# Mutating a minibinder against a putative pyridoxamine 5'-phosphate oxidase domain

The target is a pyridoxamine 5'-phosphate oxidase putative domain-containing protein from Chloroflexota.

Target sequence: MTTSALSVEALEQIARRVLAGEQFGVLATAVGGHLHTATILFAETQEWELVHVIRPATLKAQMSAASPRVAFQVDNRSAVAADRTAFTRLSFEGTLRRVPRDHPDWQRYHDVFAAKFPFGATLLRSPEVDIYVLTPERVRIAVGAHPPMDIAIPPPRPTDSPSSS

Starting binder: SAEENDEEIRRIMREILAVARELRRAKKAGDKERADDLEDQLTILIAELYDRVKASRDPELRRKVAALIDAFLKFLGGGSVDQVISVARS

This is the structural model for those sequences.
């Protein structure tokens, strides 16, 4: 047993375990000097994206449309309540975008969300909600009292680029 | 057990009622931030209810949960939160 620094692979495995075990986190949006936080569900992709189902009419959706740079926080506090050395926080910073129903990636994100939340398939039949995806620019992990460390983010998928056609 | 799961379903339904009443109050007050938050809380609770009802063997409880989920979906589509409250109470 070692108490030395965790490897990149070990940190990624811890992060994946936390994401898989948690259902919601805190979204932070900002427009100018106005800040807003909301507790919402998330489903993670293998590319460290976060998939959300949000009504476009909500304040958080409107703020992200005006200023798409957002932050999202996930932690395992309830799962490890008595053991602060296992308390893990994940901080995402990136761009939140709406994924329209005719977007080529819509079905993939729908399936990611519905796999984690079976109700999600029923919810997404409503035209009043849309899929929103946080594309990360930075993901940080903090385990116990250790300093936060960055998780390496893979390059964007080819379909993340805007299409001219 | 099935009995313990049914009791948890009933507890969640009581919590949905409480949250829906607070949501109605927030909407009447024009408190958009609070209303959005309480709607997110309802979504979390409904998602859990949806999963749990699959294991219920109580037909009346299953029908009530189905009605509550339907009322919630109609509310999201522009309907009144009063329908959610009415179903959760009954």
């Amino acid at each position: 047993m070692t108490t030395s620094a965790l490897s990149v692979e070990a940190l990624e495995q811890i992060a994946r375990r936390v994401l898989a075990g948690e259902q919601f986190g805190v979204l932070a949006t900002a427009v100018g000097g106005h800040l807003h936080t909301a507790t919402i569900l998330f489903a993670e992709t293998q590319e460290w994206e976060l998939v959300h189902v949000i009504r476009p009419a909500t304040l958080k959706a409107q703020m992200s449309a005006a200023s798409p740079r957002v932050a999202f926080q996930v932690d395992n506090r309830s799962a490890v309540a008595a053991d602060r050395t296992a308390f893990t926080r994940l901080s995402f910073e990136g761009t939140l975008r709406r994924v329209p129903r005719d977007h080529p990636d819509w079905q993939r994100y729908h399936d990611v969300f519905a796999a984690k939340f079976p109700f999600g398939a029923t919810l997404l039949r409503s035209p009043e909600v849309d899929i929103y995806v946080l594309t990360p620019e930075r993901v940080r992990i903090a385990v116990g009292a250790h300093p936060p460390m960055d998780i390496a983010i893979p390059p964007p998928r080819p379909t993340d680029s805007p299409s001219s056609s | 057990s099935a009995e313990e799961n049914d009791e948890e379903i009933r507890r969640i339904m009581r919590e949905i009622l409480a949250v829906a009443r607070e949501l109605r109050r927030a909407k009447k007050a024009g408190d958009k931030e609070r209303a959005d938050d309480l709607e997110d809380q309802l979504t979390i609770l409904i998602a859990e209810l949806y999963d749990r009802v699959k294991a219920s063997r109580d037909p009346e409880l299953r029908r009530k949960v189905a009605a509550l989920i339907d009322a919630f979906l109609k509310f999201l589509g522009g309907g009144s939160v009063d329908q959610v409250i009415s179903v959760a109470r009954s």

Every structure and outcome here is a computational prediction rather than a measurement.

## Trial 1

With D40I, D51G and L76E, predicted affinity falls sharply, and the binder cannot be placed reliably. In the baseline, binder Asp40 lies against target Ile40 and forms a salt bridge with target Lys60, which isoleucine cannot do. Glycine may also weaken helix 2, so the cause is uncertain.

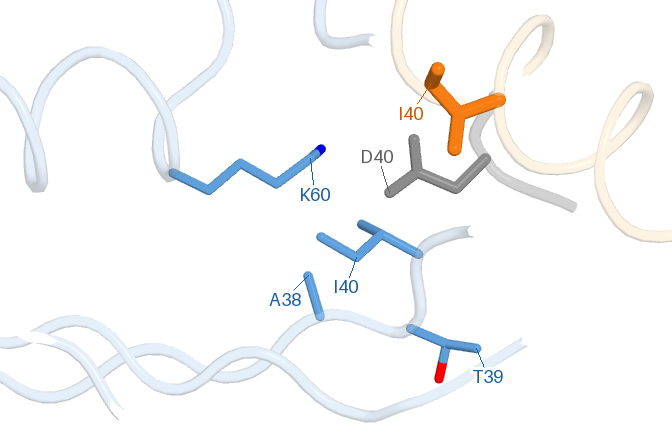
D40I beside target Ile40 and Lys60, with the old side chain gray, the new one orange and target residues blue. Dashes in these pictures mark polar contacts in a single prediction; the description keeps to bonds found in a majority of the models.

## Trial 2

T43E and L76F leave predicted affinity about the same, and the baseline stays. Both positions previously only graze the target. Now binder Glu43 rests on target Leu41, and Phe76 meets target Arg55, Leu123 and Val129. Losses may offset these gains, as binder Ile46 and Phe72 leave target Phe119.

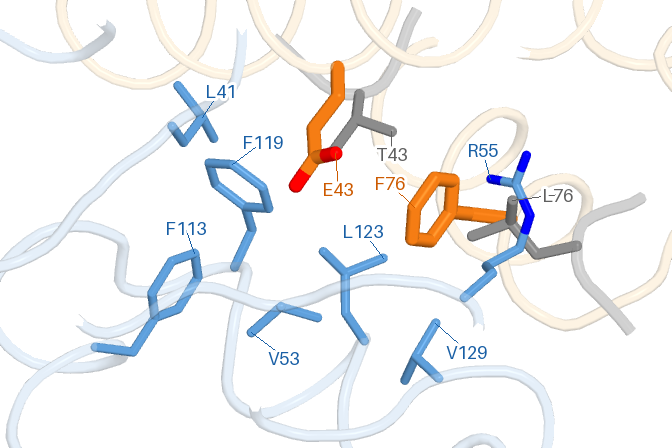
L76F and T43E among target Leu41, Arg55, Leu123 and Val129.

## Trial 3

D40E, Y50Q and D51L are predicted to impair binding severely. Binder Glu40 keeps the bridge to target Lys60. Gln50 trades contact with target Pro118 for a hydrogen bond to the Phe119 backbone, while Leu51 takes up Pro118. Binder Glu33 loses its hydrogen bond to target His36, but these changes hardly explain so large a drop.

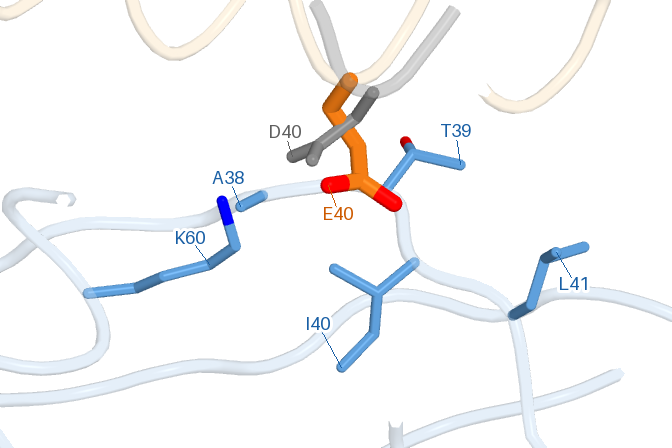
D40E near target Ile40 and Lys60.

## Trial 4

Predicted affinity is far lower with D36Q and A47L, and no dependable binding arrangement emerges. In the baseline, binder Asp36 touches target Thr58 and hydrogen-bonds to the Leu59 backbone, while Ala47 sits against target Phe119. Removing a negative charge near target Lys60 could be costly, as could crowding at position 47.

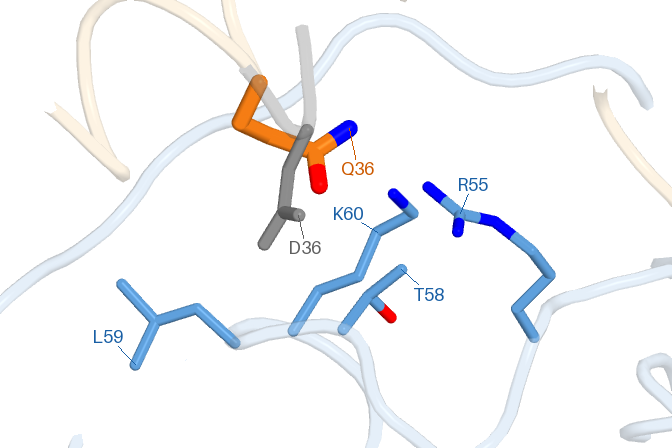
D36Q alongside target Thr58, Leu59 and Lys60.

## Trial 5

K32R and A47I make little difference to predicted affinity and are not kept. Binder Arg32 preserves lysine's contacts with target Ala57 and Leu59 and adds a hydrogen bond to Gln62. Binder Ile47 reaches target Leu41 as well as Phe119. The extra contacts bring no net benefit.

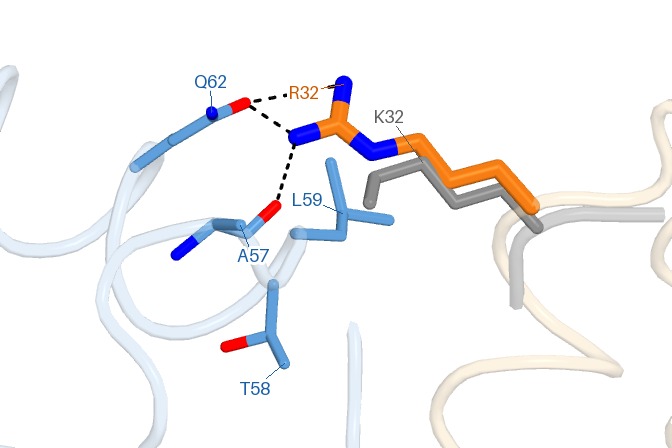
K32R with target Ala57, Leu59 and Gln62.

## Trial 6

D36E, D51S and L76M are predicted to improve binding, and all three enter the baseline. One carbon longer than aspartate, binder Glu36 hydrogen-bonds to the backbones of both target Leu59 and Lys60 and gains a salt bridge with Lys60.

On helix 3, flexible Met76 settles against target Arg55 and Leu123, which leucine only brushed, and its backbone hydrogen-bonds to Ser126. Binder Ser51 has little contact. The gains at 36 and 76 plausibly outweigh the hydrogen bonds lost by binder Lys32 and Glu33.

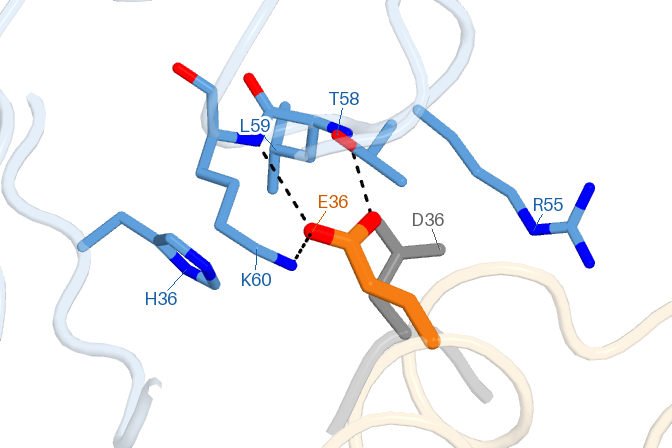
D36E next to target Thr58, Leu59 and Lys60.

## Trial 7

Predicted affinity falls with I44H and I69E. Binder His44 keeps isoleucine's contacts with target Phe24 and Thr39 and adds a hydrogen bond to the Thr39 backbone, but a polar ring may suit Phe24 less well. Position 69 has no lasting target contact before or after, so any effect there is probably indirect.

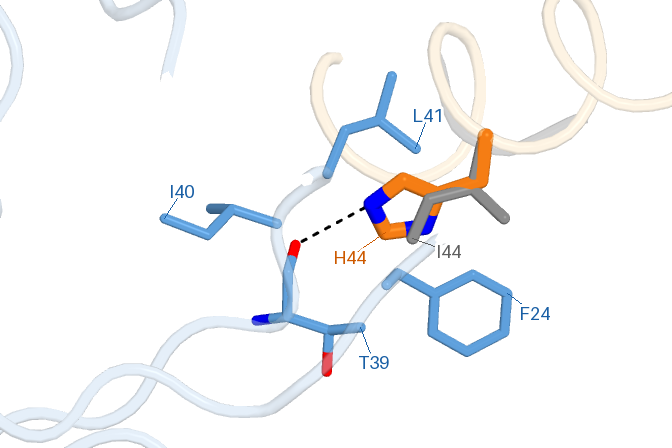
I44H against target Phe24 and Thr39.

## Trial 8

E39T, A47V and L73F are predicted to diminish binding. Short, neutral threonine loses binder Glu39's salt bridge with target Arg55, a plausible cost. The other mutations swap partners: binder Val47 exchanges target Phe117 for Phe24, and Phe73 exchanges target Leu123 for Phe119.

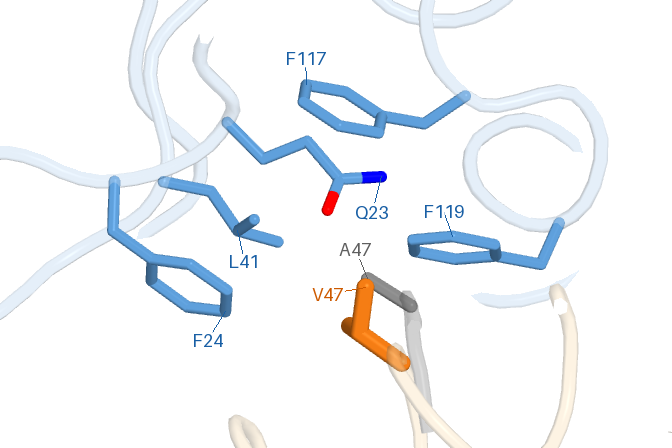
A47V among target Phe24, Leu41, Phe117 and Phe119.

## Trial 9

With E36D and Y50F, predicted affinity is lower. Returning to aspartate costs binder position 36 its salt bridge and backbone hydrogen bond with target Lys60. Binder Phe50 keeps tyrosine's contacts with target Pro118 and Phe119. This suggests that glutamate's reach matters, although the missing hydroxyl at 50 could contribute.

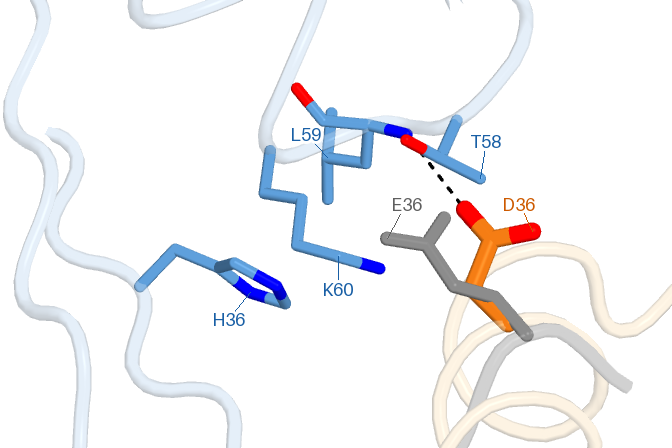
E36D near target Thr58, Leu59 and Lys60.

## Trial 10

E36K, E48R and L73Q cause a steep fall in predicted affinity, and the binder shifts position. Binder Lys36 abandons target residues 58–60 for Arg55 and a salt bridge with Glu128, perhaps repelled by Lys60. Binder Arg48 gains target Phe24, while polar Gln73 meets target Phe119 in place of leucine's partners, Thr122 and Leu123.

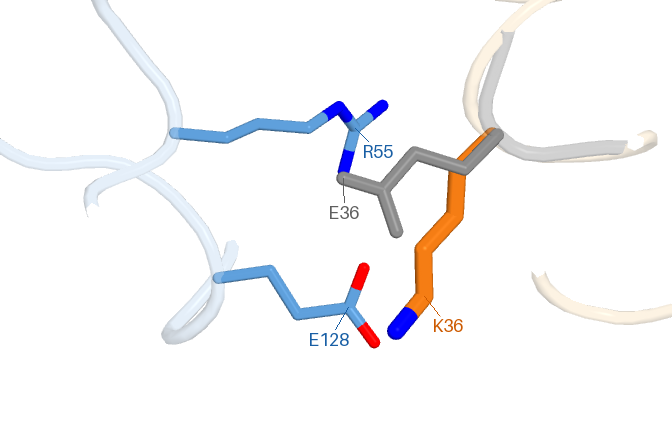
E36K with target Arg55 and Glu128, the old binder laid onto the new pose.

## Trial 11

E36Y, I44S and E48S are predicted to impair binding greatly. Binder Tyr36 lies against target Arg55, Ala57 and Thr58 but replaces none of glutamate's hydrogen bonds or its salt bridge. Ser44 loses target Thr39 and offers Phe24 less nonpolar surface, while Ser48 stays peripheral. The changes at 36 and 44 are both plausible causes.

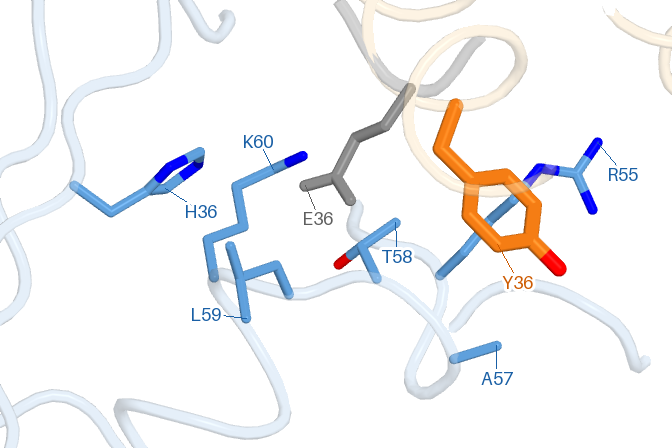
E36Y beside target Arg55, Ala57, Thr58 and Lys60.

## Trial 12

Predicted affinity falls after D40Q, T43I and A88L. Neutral binder Gln40 touches target Ile40 but cannot form a salt bridge with Lys60, and binder Glu36 loses its bonds to that lysine too. Ile43 only skims target Leu41, where threonine sat closely, and position 88 stays outside the interface. Losing both bridges is the likeliest explanation.

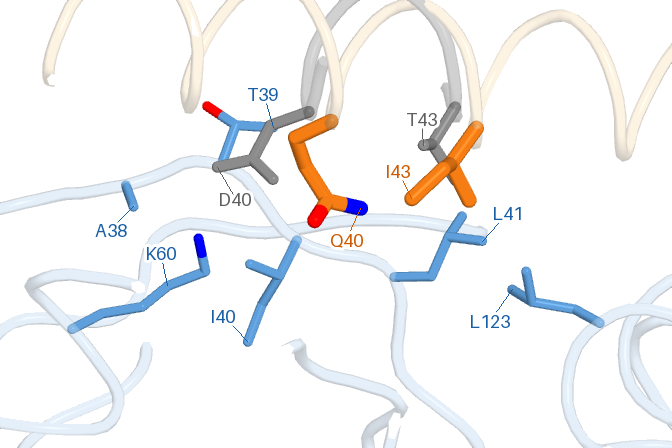
D40Q and T43I near target Ile40, Leu41 and Lys60.

## Trial 13

With E48Q and Y50E, predicted affinity rises, and both join the baseline. Binder Glu50 retains tyrosine's contacts with target Pro118 and Phe119 and adds a hydrogen bond to the Phe119 backbone. Gln48 only brushes target Gln23 and Phe24.

Binder Ile46 and Phe72 also regain Phe119, and the Ala47 backbone bonds to target Gln23, although Met76 loses its bond to target Ser126. A closer fit around Phe119 may explain the gain. The new bond at 50 is evidently no guarantee, since Gln50 makes it in trial 3.

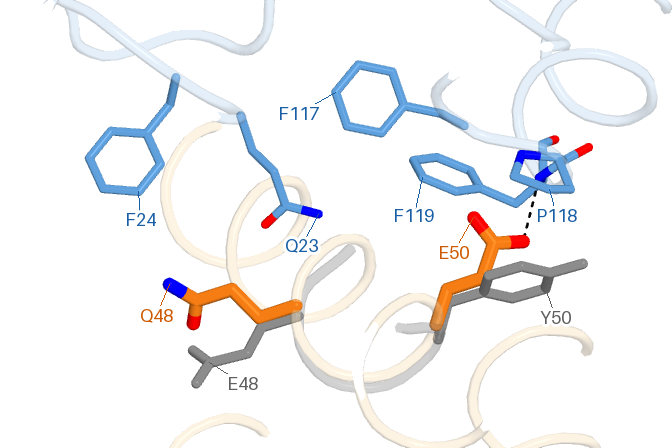
Y50E and E48Q with target Gln23, Phe24, Pro118 and Phe119.

## Trial 14

Predicted affinity is much lower with I44L and A47I. Binder Leu44 still meets target Phe24 and Thr39. Ile47 keeps alanine's nonpolar partners but loses the backbone hydrogen bond to target Gln23. These small changes do not account well for the drop. Because trial 5 tolerates A47I, any crowding presumably depends on the surrounding residues.

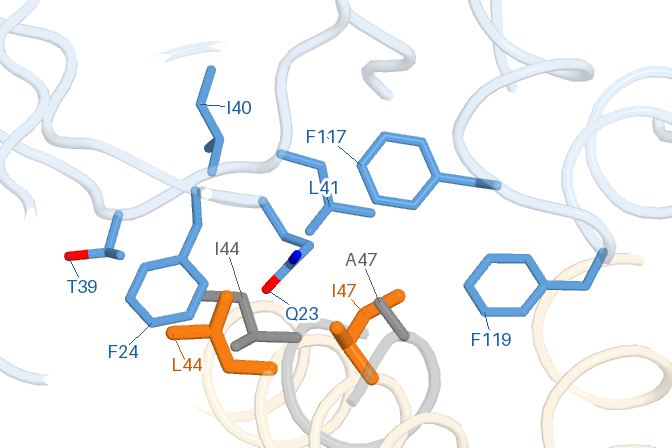
A47I and I44L facing target Gln23, Phe24, Leu41 and Phe119.

## Trial 15

I46W and E50V are predicted to diminish binding markedly. Binder Val50 still touches target Phe119 but loses Pro118 and the hydrogen bond to the Phe119 backbone. Trp46 finds no partner beyond Phe119, and binder Phe72 loses that contact, possibly displaced by the bulky ring.

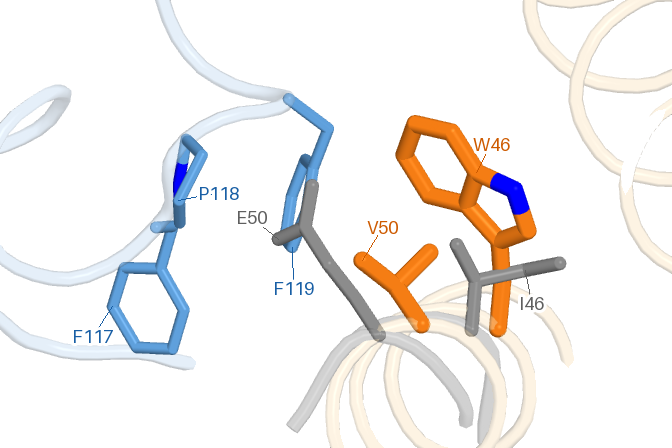
E50V and I46W around target Phe117, Pro118 and Phe119.

## Trial 16

E33M and D40V send predicted affinity sharply down, leaving the binder's placement uncertain. In the baseline, binder Glu33 rests on target Leu59 and Asp40 pairs with target Lys60. Valine cannot supply that charge, which echoes trials 1 and 12, though the effect of Met33 cannot be separated.

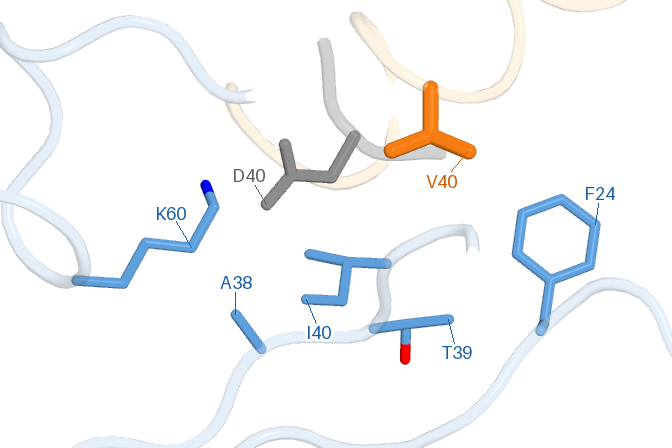
D40V near target Ile40 and Lys60.

## What the predictions favor

The best design comes from trial 13 and carries D36E, E48Q, Y50E, D51S and L76M. Its predicted affinity is far higher than that of the starting binder, and its interface is modelled with confidence.

Final binder: SAEENDEEIRRIMREILAVARELRRAKKAGDKERAEDLEDQLTILIAQLESRVKASRDPELRRKVAALIDAFLKFMGGGSVDQVISVARS

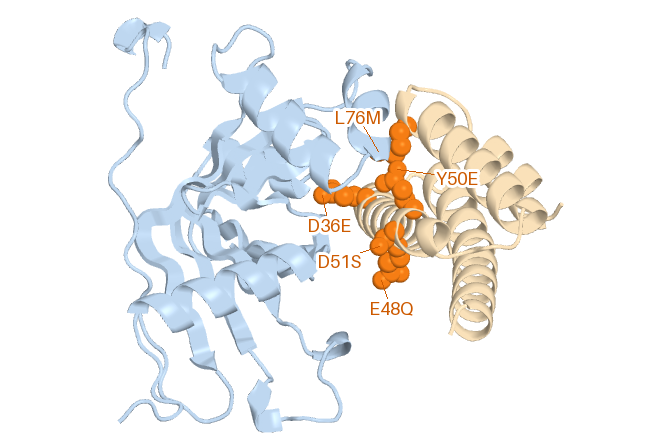
The final complex, with the target pale blue, the binder pale orange and side chains that differ from the start as orange spheres.

Every trial combines mutations, so preferences at single positions are inferences. The predictions favor acidic residues on binder helix 2 facing the target's basic ones: Glu36 and Asp40 for Lys60, and Glu39 for Arg55. Glutamate at 36 also has the length to reach the backbones of target Leu59 and Lys60.

They also favor a close, largely nonpolar fit around target Phe119, supplied by binder Thr43, Ile46, Ala47, Phe72 and Leu73, with Glu50 bonding to its backbone. Binder Ile44 suits target Phe24 and Thr39, and flexible Met76 suits target Arg55 and Leu123.

The changes to avoid are removing or reversing the charges at binder positions 36, 39 and 40, shortening Glu36, and replacing Ile44 or Leu73 with polar residues. No design with a larger side chain at 46 or 47 is predicted to boost binding.